The target is a DUF2922 domain-containing protein from Latilactobacillus.

Target sequence: MKELNLEFKTSVNKNKTLRLRQVNESLTPEVVKAAMIKIADANLFEKDDIQLYKTPVAAKYVERIETPIFSDK

Starting antibody Fv, numbered sequentially along each chain: VH: QVQLVQSGAEVKKPGSSVKVSCKASGGTSNTLLIHWVRQAPGQGLEWMGIIDSKYDSTYYNQRFKGRVTITADESTSTAYMELSSLRSEDTAVYYCARPTSTDLTTLEISVWGQGTLVTVSS VL: DIVMTQTPLSLSVTPGQPASISCRSSQSYPEAILILFLHWYLQKPGQSPQLLIYEFSKRLSGVPDRFSGSGSGTDFTLKISRVEAEDVGVYYCMQDFLGNPTFGQGTKLEIK

A model of the two together, with the target as the first chain:
Amino acid sequence: MKELNLEFKTSVNKNKTLRLRQVNESLTPEVVKAAMIKIADANLFEKDDIQLYKTPVAAKYVERIETPIFSDK
Amino acid sequence: QVQLVQSGAEVKKPGSSVKVSCKASGGTSNTLLIHWVRQAPGQGLEWMGIIDSKYDSTYYNQRFKGRVTITADESTSTAYMELSSLRSEDTAVYYCARPTSTDLTTLEISVWGQGTLVTVSS
Amino acid sequence: DIVMTQTPLSLSVTPGQPASISCRSSQSYPEAILILFLHWYLQKPGQSPQLLIYEFSKRLSGVPDRFSGSGSGTDFTLKISRVEAEDVGVYYCMQDFLGNPTFGQGTKLEIK
């Protein structure tokens, strides 16, 4: 199962990652970046005067692969 | 002002294919970002897929699993949706649709074609 | 896919009275994000769908101010403060965040 990780910097230059499940696995960089820019430009995601999703940095698919060796289920 | 004009209604037999066209006019550029959405009689809206011709990328709703092919011809500003192996449950109005702007900062669907009725009957 | 669940599925309203339509998402993202990708459409009889509200609460130009959207988390509401005859049709919520766009089942609004 793949997750899409949208990586941002906060307004105080700390890392903030948005982790999304059940996503399209064939998104283009342009579509992903456009969504991240929309999130960043909204200025709706603030906590304690820090904008959480201020600057898009990267996006990546992350996949966990389990290779069974043994199961008695 | 951007308009989407679709090809006319079709009657098809089960097992055949249909190809619906969607011509964009009044547009800003010859690149196409087109969604396809269908609506069975008396039912809701179902998203089928999208093409972004600028990046030659397509994505399909897996419910259709290889039966849908979406293409675009930039020289004619026309997108196409082909649905194969038709079944009676594919009877629906098929819409093409797009954002007002093809700029990546505007994602919501806002401009719709007039719809194309495809009837699948024996 | 994210399921958008609308309630009610059918609504009959006396002209001039308010109407309220709810839409709930089956999946929670960080709640602040979904509001940017939640939209409302009206499909009048015999017509294509038309956008009314985008980004949960923003009215498209030309949409009367009797239409308003609100919501938070996974729960969203479209309100019509005073229903008019021209408001008849089927209302859909839709989300378009990165995955497959998905529509609610629709809410049919009728005048009684």
């Amino acid at each position: 199962m793949k997750e899409l990780n949208l990586e941002f910097k906060t307004s105080v230059n700390k890392n903030k990652t948005l982790r999304l499940r059940q996503v399209n696995e064939s998104l283009t960089p342009e579509v992903v970046k456009a969504a991240m820019i929309k999130i960043a430009d909204a200025n709706l995601f603030e906590k304690d005067d820090i904008q959480l999703y201020k600057t898009p940095v990267a996006a990546k698919y992350v996949e966990r692969i389990e290779t069974p060796i043994f199961s008695d289920k | 002002q951007v308009q989407l004009v679709q090809s006319g209604a079709e009657v098809k037999k089960p097992g055949s294919s249909v190809k619906v066209s969607c011509k964009a006019s009044g547009g800003t550029s010859n690149t196409l970002l087109i969604h396809w959405v269908r609506q069975a009689p008396g039912q809701g809206l179902e998203w089928m897929g999208i093409i972004d011709s600028k990046y030659d990328s397509t994505y399909y709703n897996q419910r259709f699993k290889g039966r849908v092919t979406i293409t675009a011809d930039e020289s004619t500003s026309t997108a196409y949706m082909e649905l194969s192996s038709l079944r009676s449950e594919d009877t629906a109005v098929y819409y093409c649709a797009r954002p007002t702007s093809t700029d990546l900062t505007t994602l919501e669907i806002s401009v719709w074609g007039q719809g194309t009725l495809v009837t699948v009957s024996s | 896919d994210i399921v958008m669940t609308q309630t009610p599925l059918s609504l009959s309203v006396t002209p001039g009275q308010p109407a309220s339509i709810s839409c709930r998402s089956s999946q929670s993202y960080p709640e602040a994000i979904l509001i940017l990708f939640l939209h409302w459409y009206l499909q009048k009889p015999g017509q294509s769908p038309q956008l009314l509200i985008y980004e949960f609460s923003k009215r498209l130009s030309g949409v009367p101010d009797r239409f308003s959207g609100s919501g938070s988390g996974t729960d969203f509401t479209l309100k019509i403060s005073r229903v008019e005859a021209e408001d008849v049709g089927v209302y859909y919520c839709m989300q378009d965040f990165l995955g497959n766009p998905t529509f609610g089942q629709g809410t049919k609004l009728e005048i009684k």

All structures and changes in binding described here are computational predictions, and none has been measured experimentally.

## Variant 1

Heavy-chain S53T/L104I/L107T with light-chain A32V ranks level with the starting design, which remains the current lead. In CDR-H3, I104 rests against target A34 and I37, where leucine only grazes E30 and A34, and T107 trades contact with target A34 for a hydrogen bond to K38. Heavy-chain position 53 (CDR-H2) and light-chain position 32 (CDR-L1) make no stable contact in either form. Light-chain I35 loses target L44, so gains and losses may cancel.

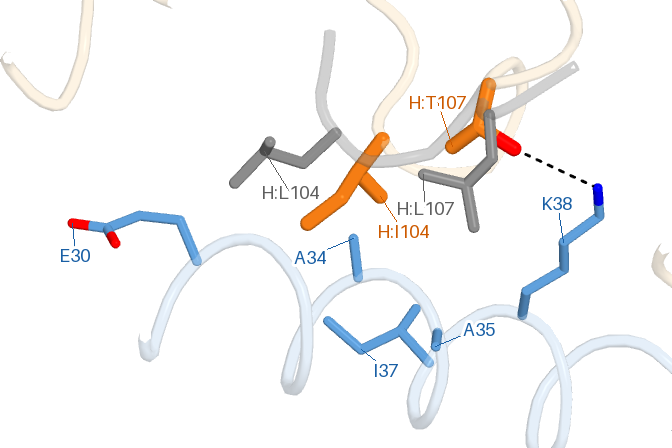
Heavy-chain L104I/L107T near target E30, A34, I37 and K38, with old side chains in gray, new ones in orange and target residues in blue. Throughout, dashed lines are the polar contacts of just the one model drawn; the text counts only contacts that most of the models share.

## Variant 2

Heavy-chain Y59N leaves predicted affinity essentially unchanged and is not retained. The CDR-H2 tyrosine lies against target loop residue N24, whereas the shorter asparagine finds no lasting partner. Light-chain I35 again loses target L44. Neither contact appears to contribute much in the starting design.

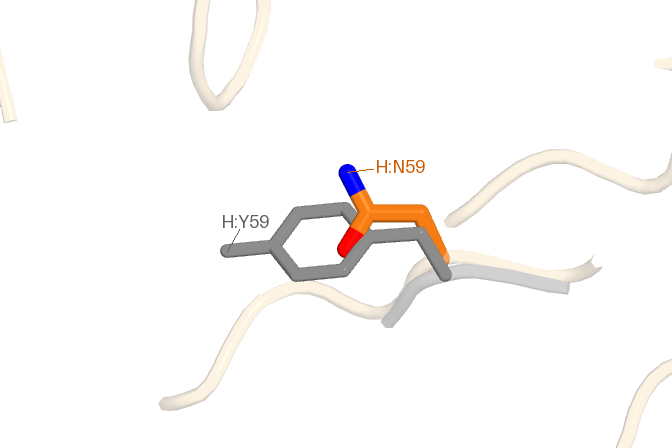
Heavy-chain Y59N, with the old binder superimposed on the new pose and no target residue near enough to draw.

## Variant 3

Heavy-chain S101G with light-chain Y29E/I35Y/F37Y ranks better and becomes the current lead. In CDR-L1, E29 keeps only a trace of the tyrosine's contact with target L20, and Y35 preserves the contact with target L44. Light-chain F37 spans target A35, K38 and I39, while Y37 concentrates on K38.

Heavy-chain position 101 in CDR-H3 has no stable contact before or after, but nearby T105 now meets target K38 through packing and a backbone hydrogen bond. Light-chain P30 gains target F45. Meanwhile, K38 loses its salt bridge to heavy-chain E108 and its packing against light-chain E55. The reorganization around this lysine may underlie the gain, although the comparison isolates no single substitution.

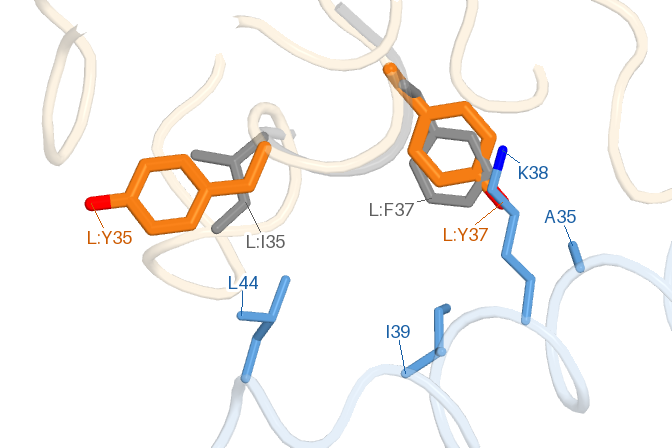
Light-chain I35Y/F37Y with target A35, K38, I39 and L44.

## Variant 4

Heavy-chain L104H with light-chain A32L/I33V/E55M scores far below the current lead. The variant cannot be placed reliably on the target, so only the old contacts are informative. In the lead, heavy-chain L104 covers target E30, V31 and A34, light-chain A32 and I33 meet target F45 and I39, and E55 in CDR-L2 forms a salt bridge with target K38. Methionine cannot supply that charge pairing, which is one of several possible causes.

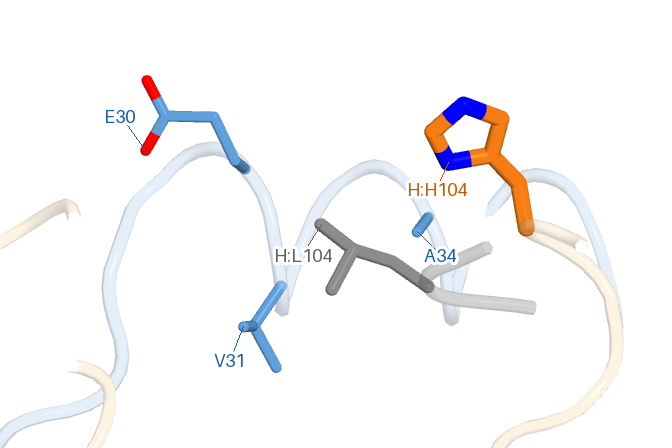
Heavy-chain L104H, superimposed on the earlier design's pose, beside target E30, V31 and A34.

## Variant 5

Combining heavy-chain Y59K/L104G with light-chain P30S/Y37I gives a large predicted loss, and the binding geometry becomes uncertain. Glycine removes the heavy-chain side chain that covers the target helix, and lysine replaces the ring beside target N24. In CDR-L1, polar serine replaces a proline touching target L18 and F45, and isoleucine replaces the ring against target K38. Several patches of packing are plausibly weakened together.

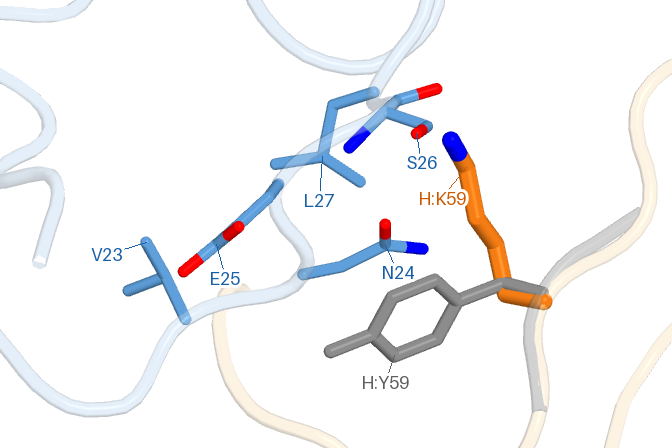
Heavy-chain Y59K, overlaid on the earlier design's pose, with target V23 through L27.

## Variant 6

Heavy-chain L104G/T105S with light-chain A32V/N100H is expected to reduce affinity sharply. Heavy-chain G104 only brushes target A34, and S105 loses the threonine's hold on target A34 and K38. Light-chain V32 still meets target F45, while H100 in CDR-L3 adds a marginal contact with target Q22.

A salt bridge appears between heavy-chain K54 and target E30, but light-chain P30 and L98 lose target F45 and A35, respectively. Reduced CDR-H3 coverage of the helix is a likely contributor to the loss.

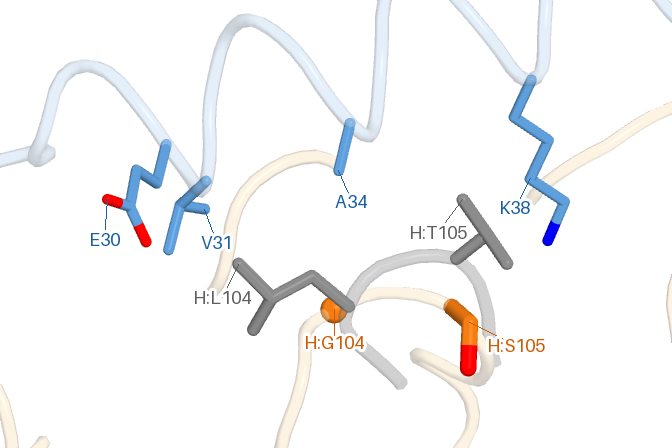
Heavy-chain L104G/T105S with target E30, V31, A34 and K38.

## Variant 7

The single reversion light-chain Y37F ranks far worse than the current lead. It removes only the hydroxyl from the ring lying against target K38, yet no dependable binding geometry remains. This isolates one substitution from variant 3 and shows that the lead relies on it in silico. The hydroxyl may suit the polar surroundings of the lysine, but no hydrogen bond from it is identified, and the contacts do not explain the size of the effect.

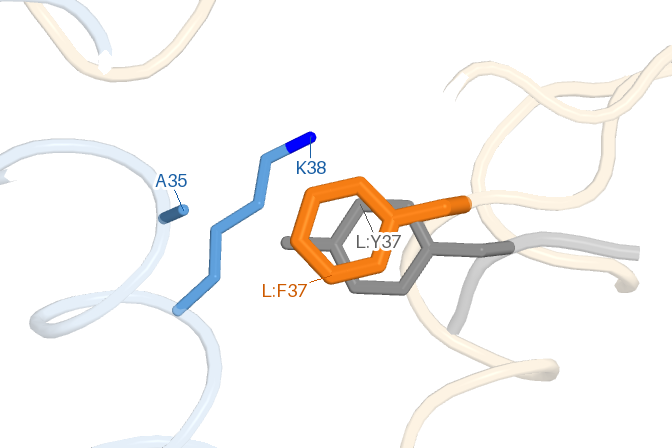
Light-chain Y37F beside target A35 and K38.

## Variant 8

Heavy-chain L104W with light-chain A32Y/L36W/L98V underperforms markedly in silico and yields no trustworthy complex. In the lead, CDR-L1 L36 nestles among target K38, I39, A42 and L44. CDR-L3 L98 contacts target L27 and A35 and shares a backbone hydrogen bond with N24. The large aromatic side chains may crowd the interface, while valine may fall short of the leucine's partners, but these effects cannot be separated.

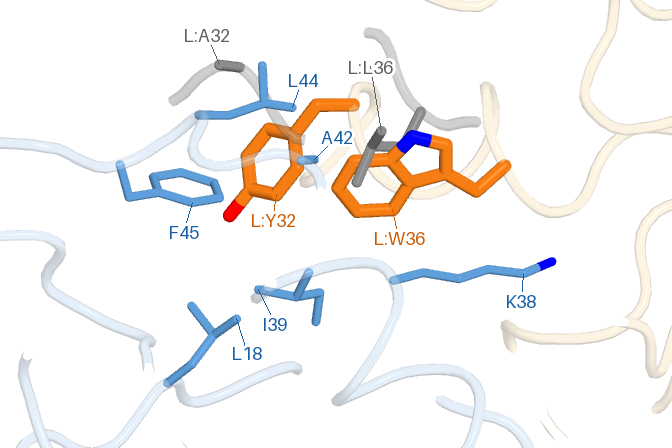
Light-chain A32Y/L36W with target L18, K38, I39, A42, L44 and F45.

## Variant 9

Heavy-chain L32F/S57T with light-chain E31A/Y37F scores far below the current lead. Heavy-chain position 32 (CDR-H1) makes no stable contact either way. Heavy-chain position 57 (CDR-H2) gives up faint contacts with target S26 and T28, as light-chain position 31 (CDR-L1) does with target F45.

Light-chain F37 again spans target A35, K38 and I39, while heavy-chain L104 and T105 lose packing against A34 and K38, respectively. New contacts, including those of light-chain I33 with target L18 and F45, do not compensate. Given variant 7, Y37F could be sufficient to cause the loss.

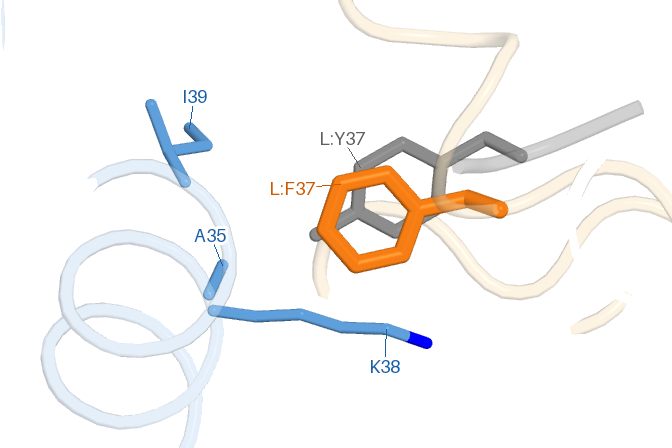
Light-chain Y37F with target A35, K38 and I39.

## Variant 10

Heavy-chain T105S ranks worse than the current lead. Threonine sits against target A34 and K38 and makes a backbone hydrogen bond to K38, whereas serine only skims both residues. Because serine retains the hydroxyl, the missing methyl group probably helps seat CDR-H3 on the helix. Added packing of light-chain I33 with target F45, and of light-chain E55 with target K38, does not make up the difference.

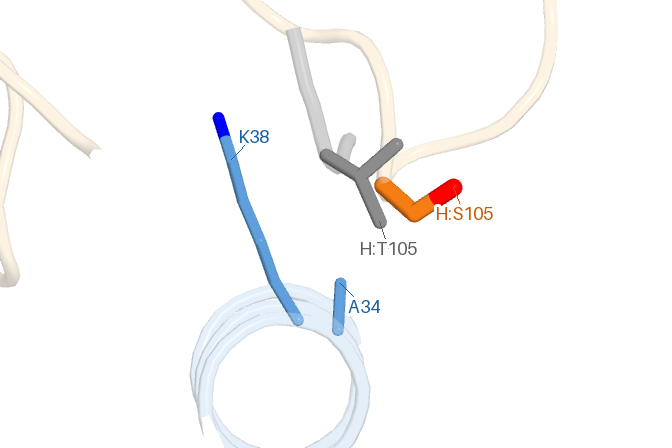
Heavy-chain T105S beside target A34 and K38.

## Variant 11

For heavy-chain L104M with light-chain A32M/I33D/L98M, the predicted loss is large and the mode of binding is unresolved. Light-chain I33D puts a carboxylate where isoleucine meets target I39, which would probably carry a desolvation cost. The methionines remain nonpolar but alter the shapes presented to the target helix, F45 and L27, so they may also contribute.

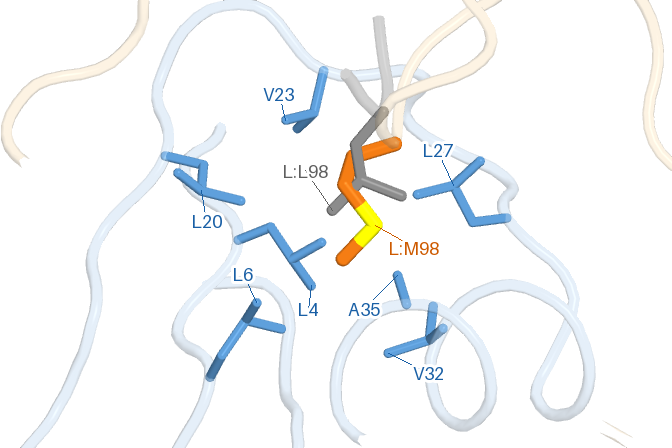
Light-chain L98M among target L4, L6, L20, V23, L27, V32 and A35.

## Variant 12

Heavy-chain T102Y is expected to reduce affinity. Neither threonine nor tyrosine at this CDR-H3 position engages the target consistently, so the contacts offer no explanation. An indirect effect of the larger ring on loop conformation is possible.

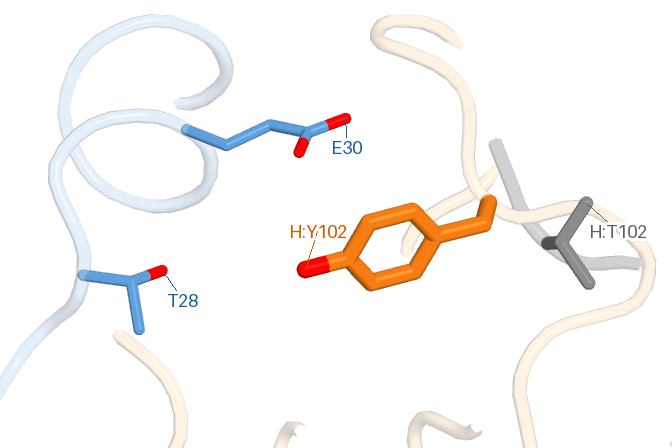
Heavy-chain T102Y with target T28 and E30.

## Variant 13

Light-chain L36I underperforms the current lead by a wide margin in silico. Isoleucine still contacts target K38, I39, A42 and L44, but the backbone hydrogen bond to K38 disappears. Heavy-chain T105 also loses its packing against that lysine, while light-chain L98 gains target V23. Branching at the beta carbon may shift the CDR-L1 backbone, which would explain why a side chain of equal size and similar hydrophobicity fares so poorly.

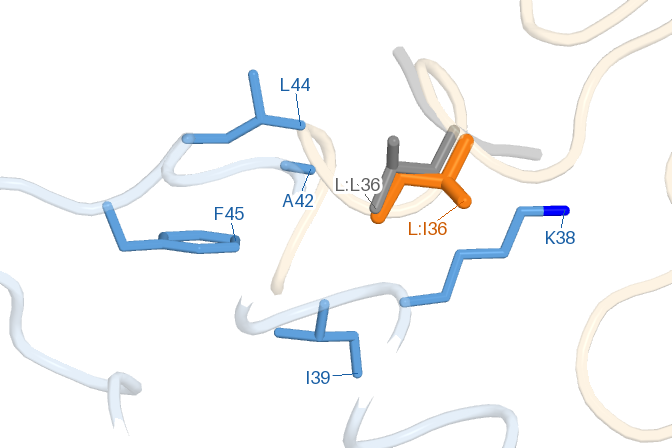
Light-chain L36I among target K38, I39, A42, L44 and F45.

## Variant 14

Light-chain G99M scores above the current lead and is carried forward. The CDR-L3 glycine makes only glancing contact with target Q22, V23 and N24, whereas methionine reaches the nonpolar side chains of L27 and V31. Heavy-chain Y59 also leaves target N24 to lie against V31 and hydrogen bond with the backbone and side chain of T28.

Heavy-chain L104 loses target A34, and light-chain P30 loses target F45. The added hydrophobic packing and the new tyrosine interactions apparently outweigh these losses.

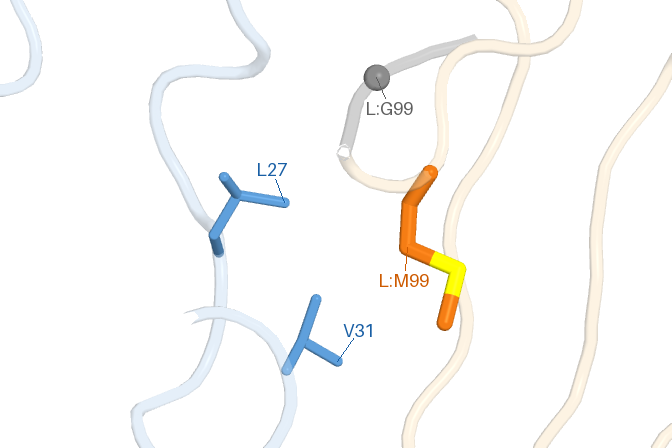
Light-chain G99M with target L27 and V31, the old binder superimposed on the new pose.

## Variant 15

Heavy-chain S57H/T105M with light-chain Y37D/M99Y ranks far worse than the new lead, and its placement on the target is unreliable. Heavy-chain S57 only grazes target T28 in the lead, but heavy-chain T105 and light-chain Y37 both engage target K38, and light-chain M99 covers target L27 and V31. Aspartate could in principle pair with the lysine, yet it lacks the ring's packing surface. The bulkier replacements may also fit poorly.

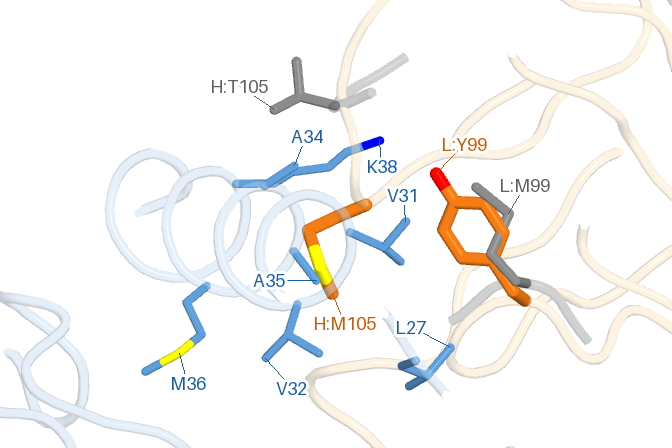
Heavy-chain T105M and light-chain M99Y, overlaid on the earlier design's pose, near target L27, V31, A34 and K38.

## Variant 16

Light-chain Y37R produces a large predicted loss, with no well-defined complex. It replaces the aromatic ring against target K38 with a flexible, positively charged side chain. Repulsion from the lysine is plausible, but neutral phenylalanine also fares badly in variant 7, which suggests a more specific preference for tyrosine.

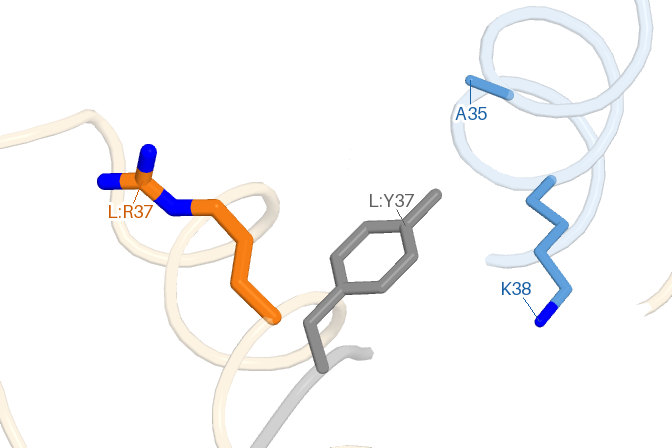
Light-chain Y37R beside target A35 and K38.

## Variant 17

Heavy-chain Y59S scores below the current lead. Serine forms a hydrogen bond to target N24 but gives up the tyrosine's hydrogen bonds to T28 and its packing with L27 and V31. Light-chain M99 also loses target L27. The contrast with the neutral Y59N in variant 2 suggests that this tyrosine becomes valuable once it engages target T28 and V31, as it does alongside M99.

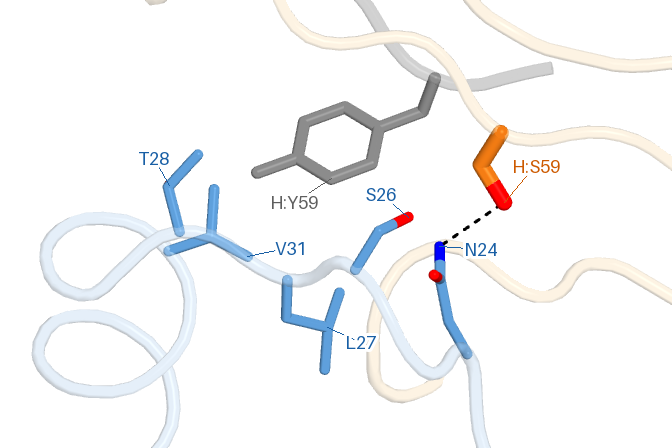
Heavy-chain Y59S with target N24, S26, L27, T28 and V31.

## Variant 18

Heavy-chain L104D is expected to reduce affinity greatly. Leucine lies across target E30 and V31, whereas aspartate makes only slight contact with E30 and A34. Lost nonpolar packing, probably compounded by repulsion from target E30, fits the tolerance of isoleucine in variant 1 and the poor ranking of the variants carrying glycine here.

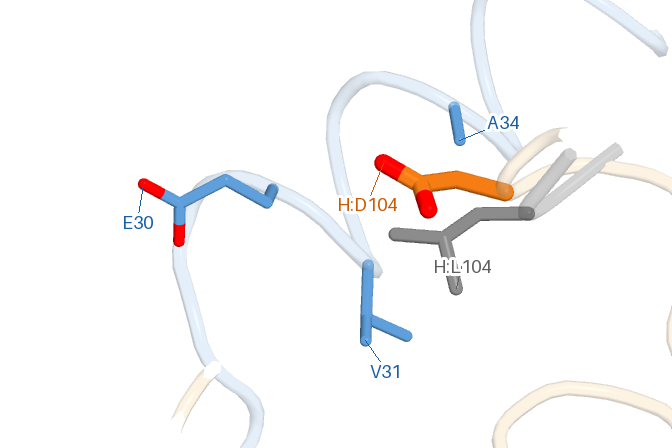
Heavy-chain L104D beside target E30, V31 and A34.

## Final design and target preferences

The best design overall is variant 14, which carries heavy-chain S101G and light-chain Y29E/I35Y/F37Y/G99M. It ranks far better than the starting design, and its interface is predicted with moderate confidence.

Final sequence: VH: QVQLVQSGAEVKKPGSSVKVSCKASGGTSNTLLIHWVRQAPGQGLEWMGIIDSKYDSTYYNQRFKGRVTITADESTSTAYMELSSLRSEDTAVYYCARPTGTDLTTLEISVWGQGTLVTVSS VL: DIVMTQTPLSLSVTPGQPASISCRSSQSEPEAILYLYLHWYLQKPGQSPQLLIYEFSKRLSGVPDRFSGSGSGTDFTLKISRVEAEDVGVYYCMQDFLMNPTFGQGTKLEIK

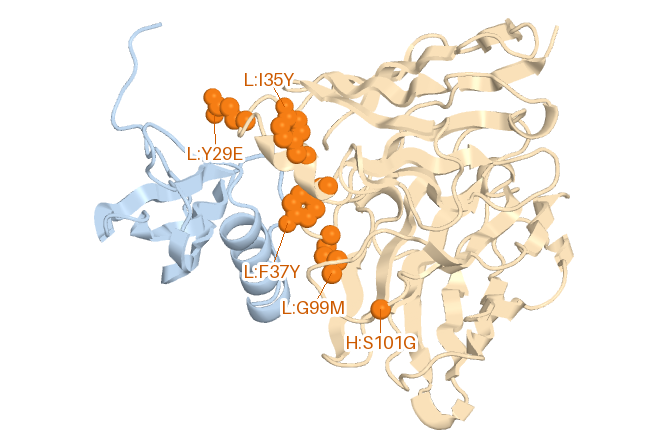
The whole final complex, with the target in pale blue, the binder in pale orange and side chains that differ from the start as orange spheres.

The predictions favor a binder that surrounds target K38 and covers the nonpolar surface on either side of it. Around the lysine, single substitutions support tyrosine at light-chain 37, leucine with its backbone hydrogen bond at light-chain 36, and threonine at heavy-chain 105. Light-chain E55 adds a salt bridge, although its contribution is not tested alone.

Near target L27, T28 and V31, the predictions favor the long nonpolar methionine at light-chain 99, a tyrosine that both packs and hydrogen bonds at heavy-chain 59, and an aliphatic residue such as leucine at heavy-chain 104. Light-chain P30, A32, I33, Y35, F97 and L98 complete the modelled hydrophobic contact, with less evidence for their individual roles.

The predictions disfavor aspartate at heavy-chain 104, arginine at light-chain 37, tyrosine at heavy-chain 102 and the enlargement of several contact residues at once. Conservative substitutions around target K38 also call for caution, since removing a hydroxyl, deleting a methyl group or moving a branch point is each expected to reduce affinity.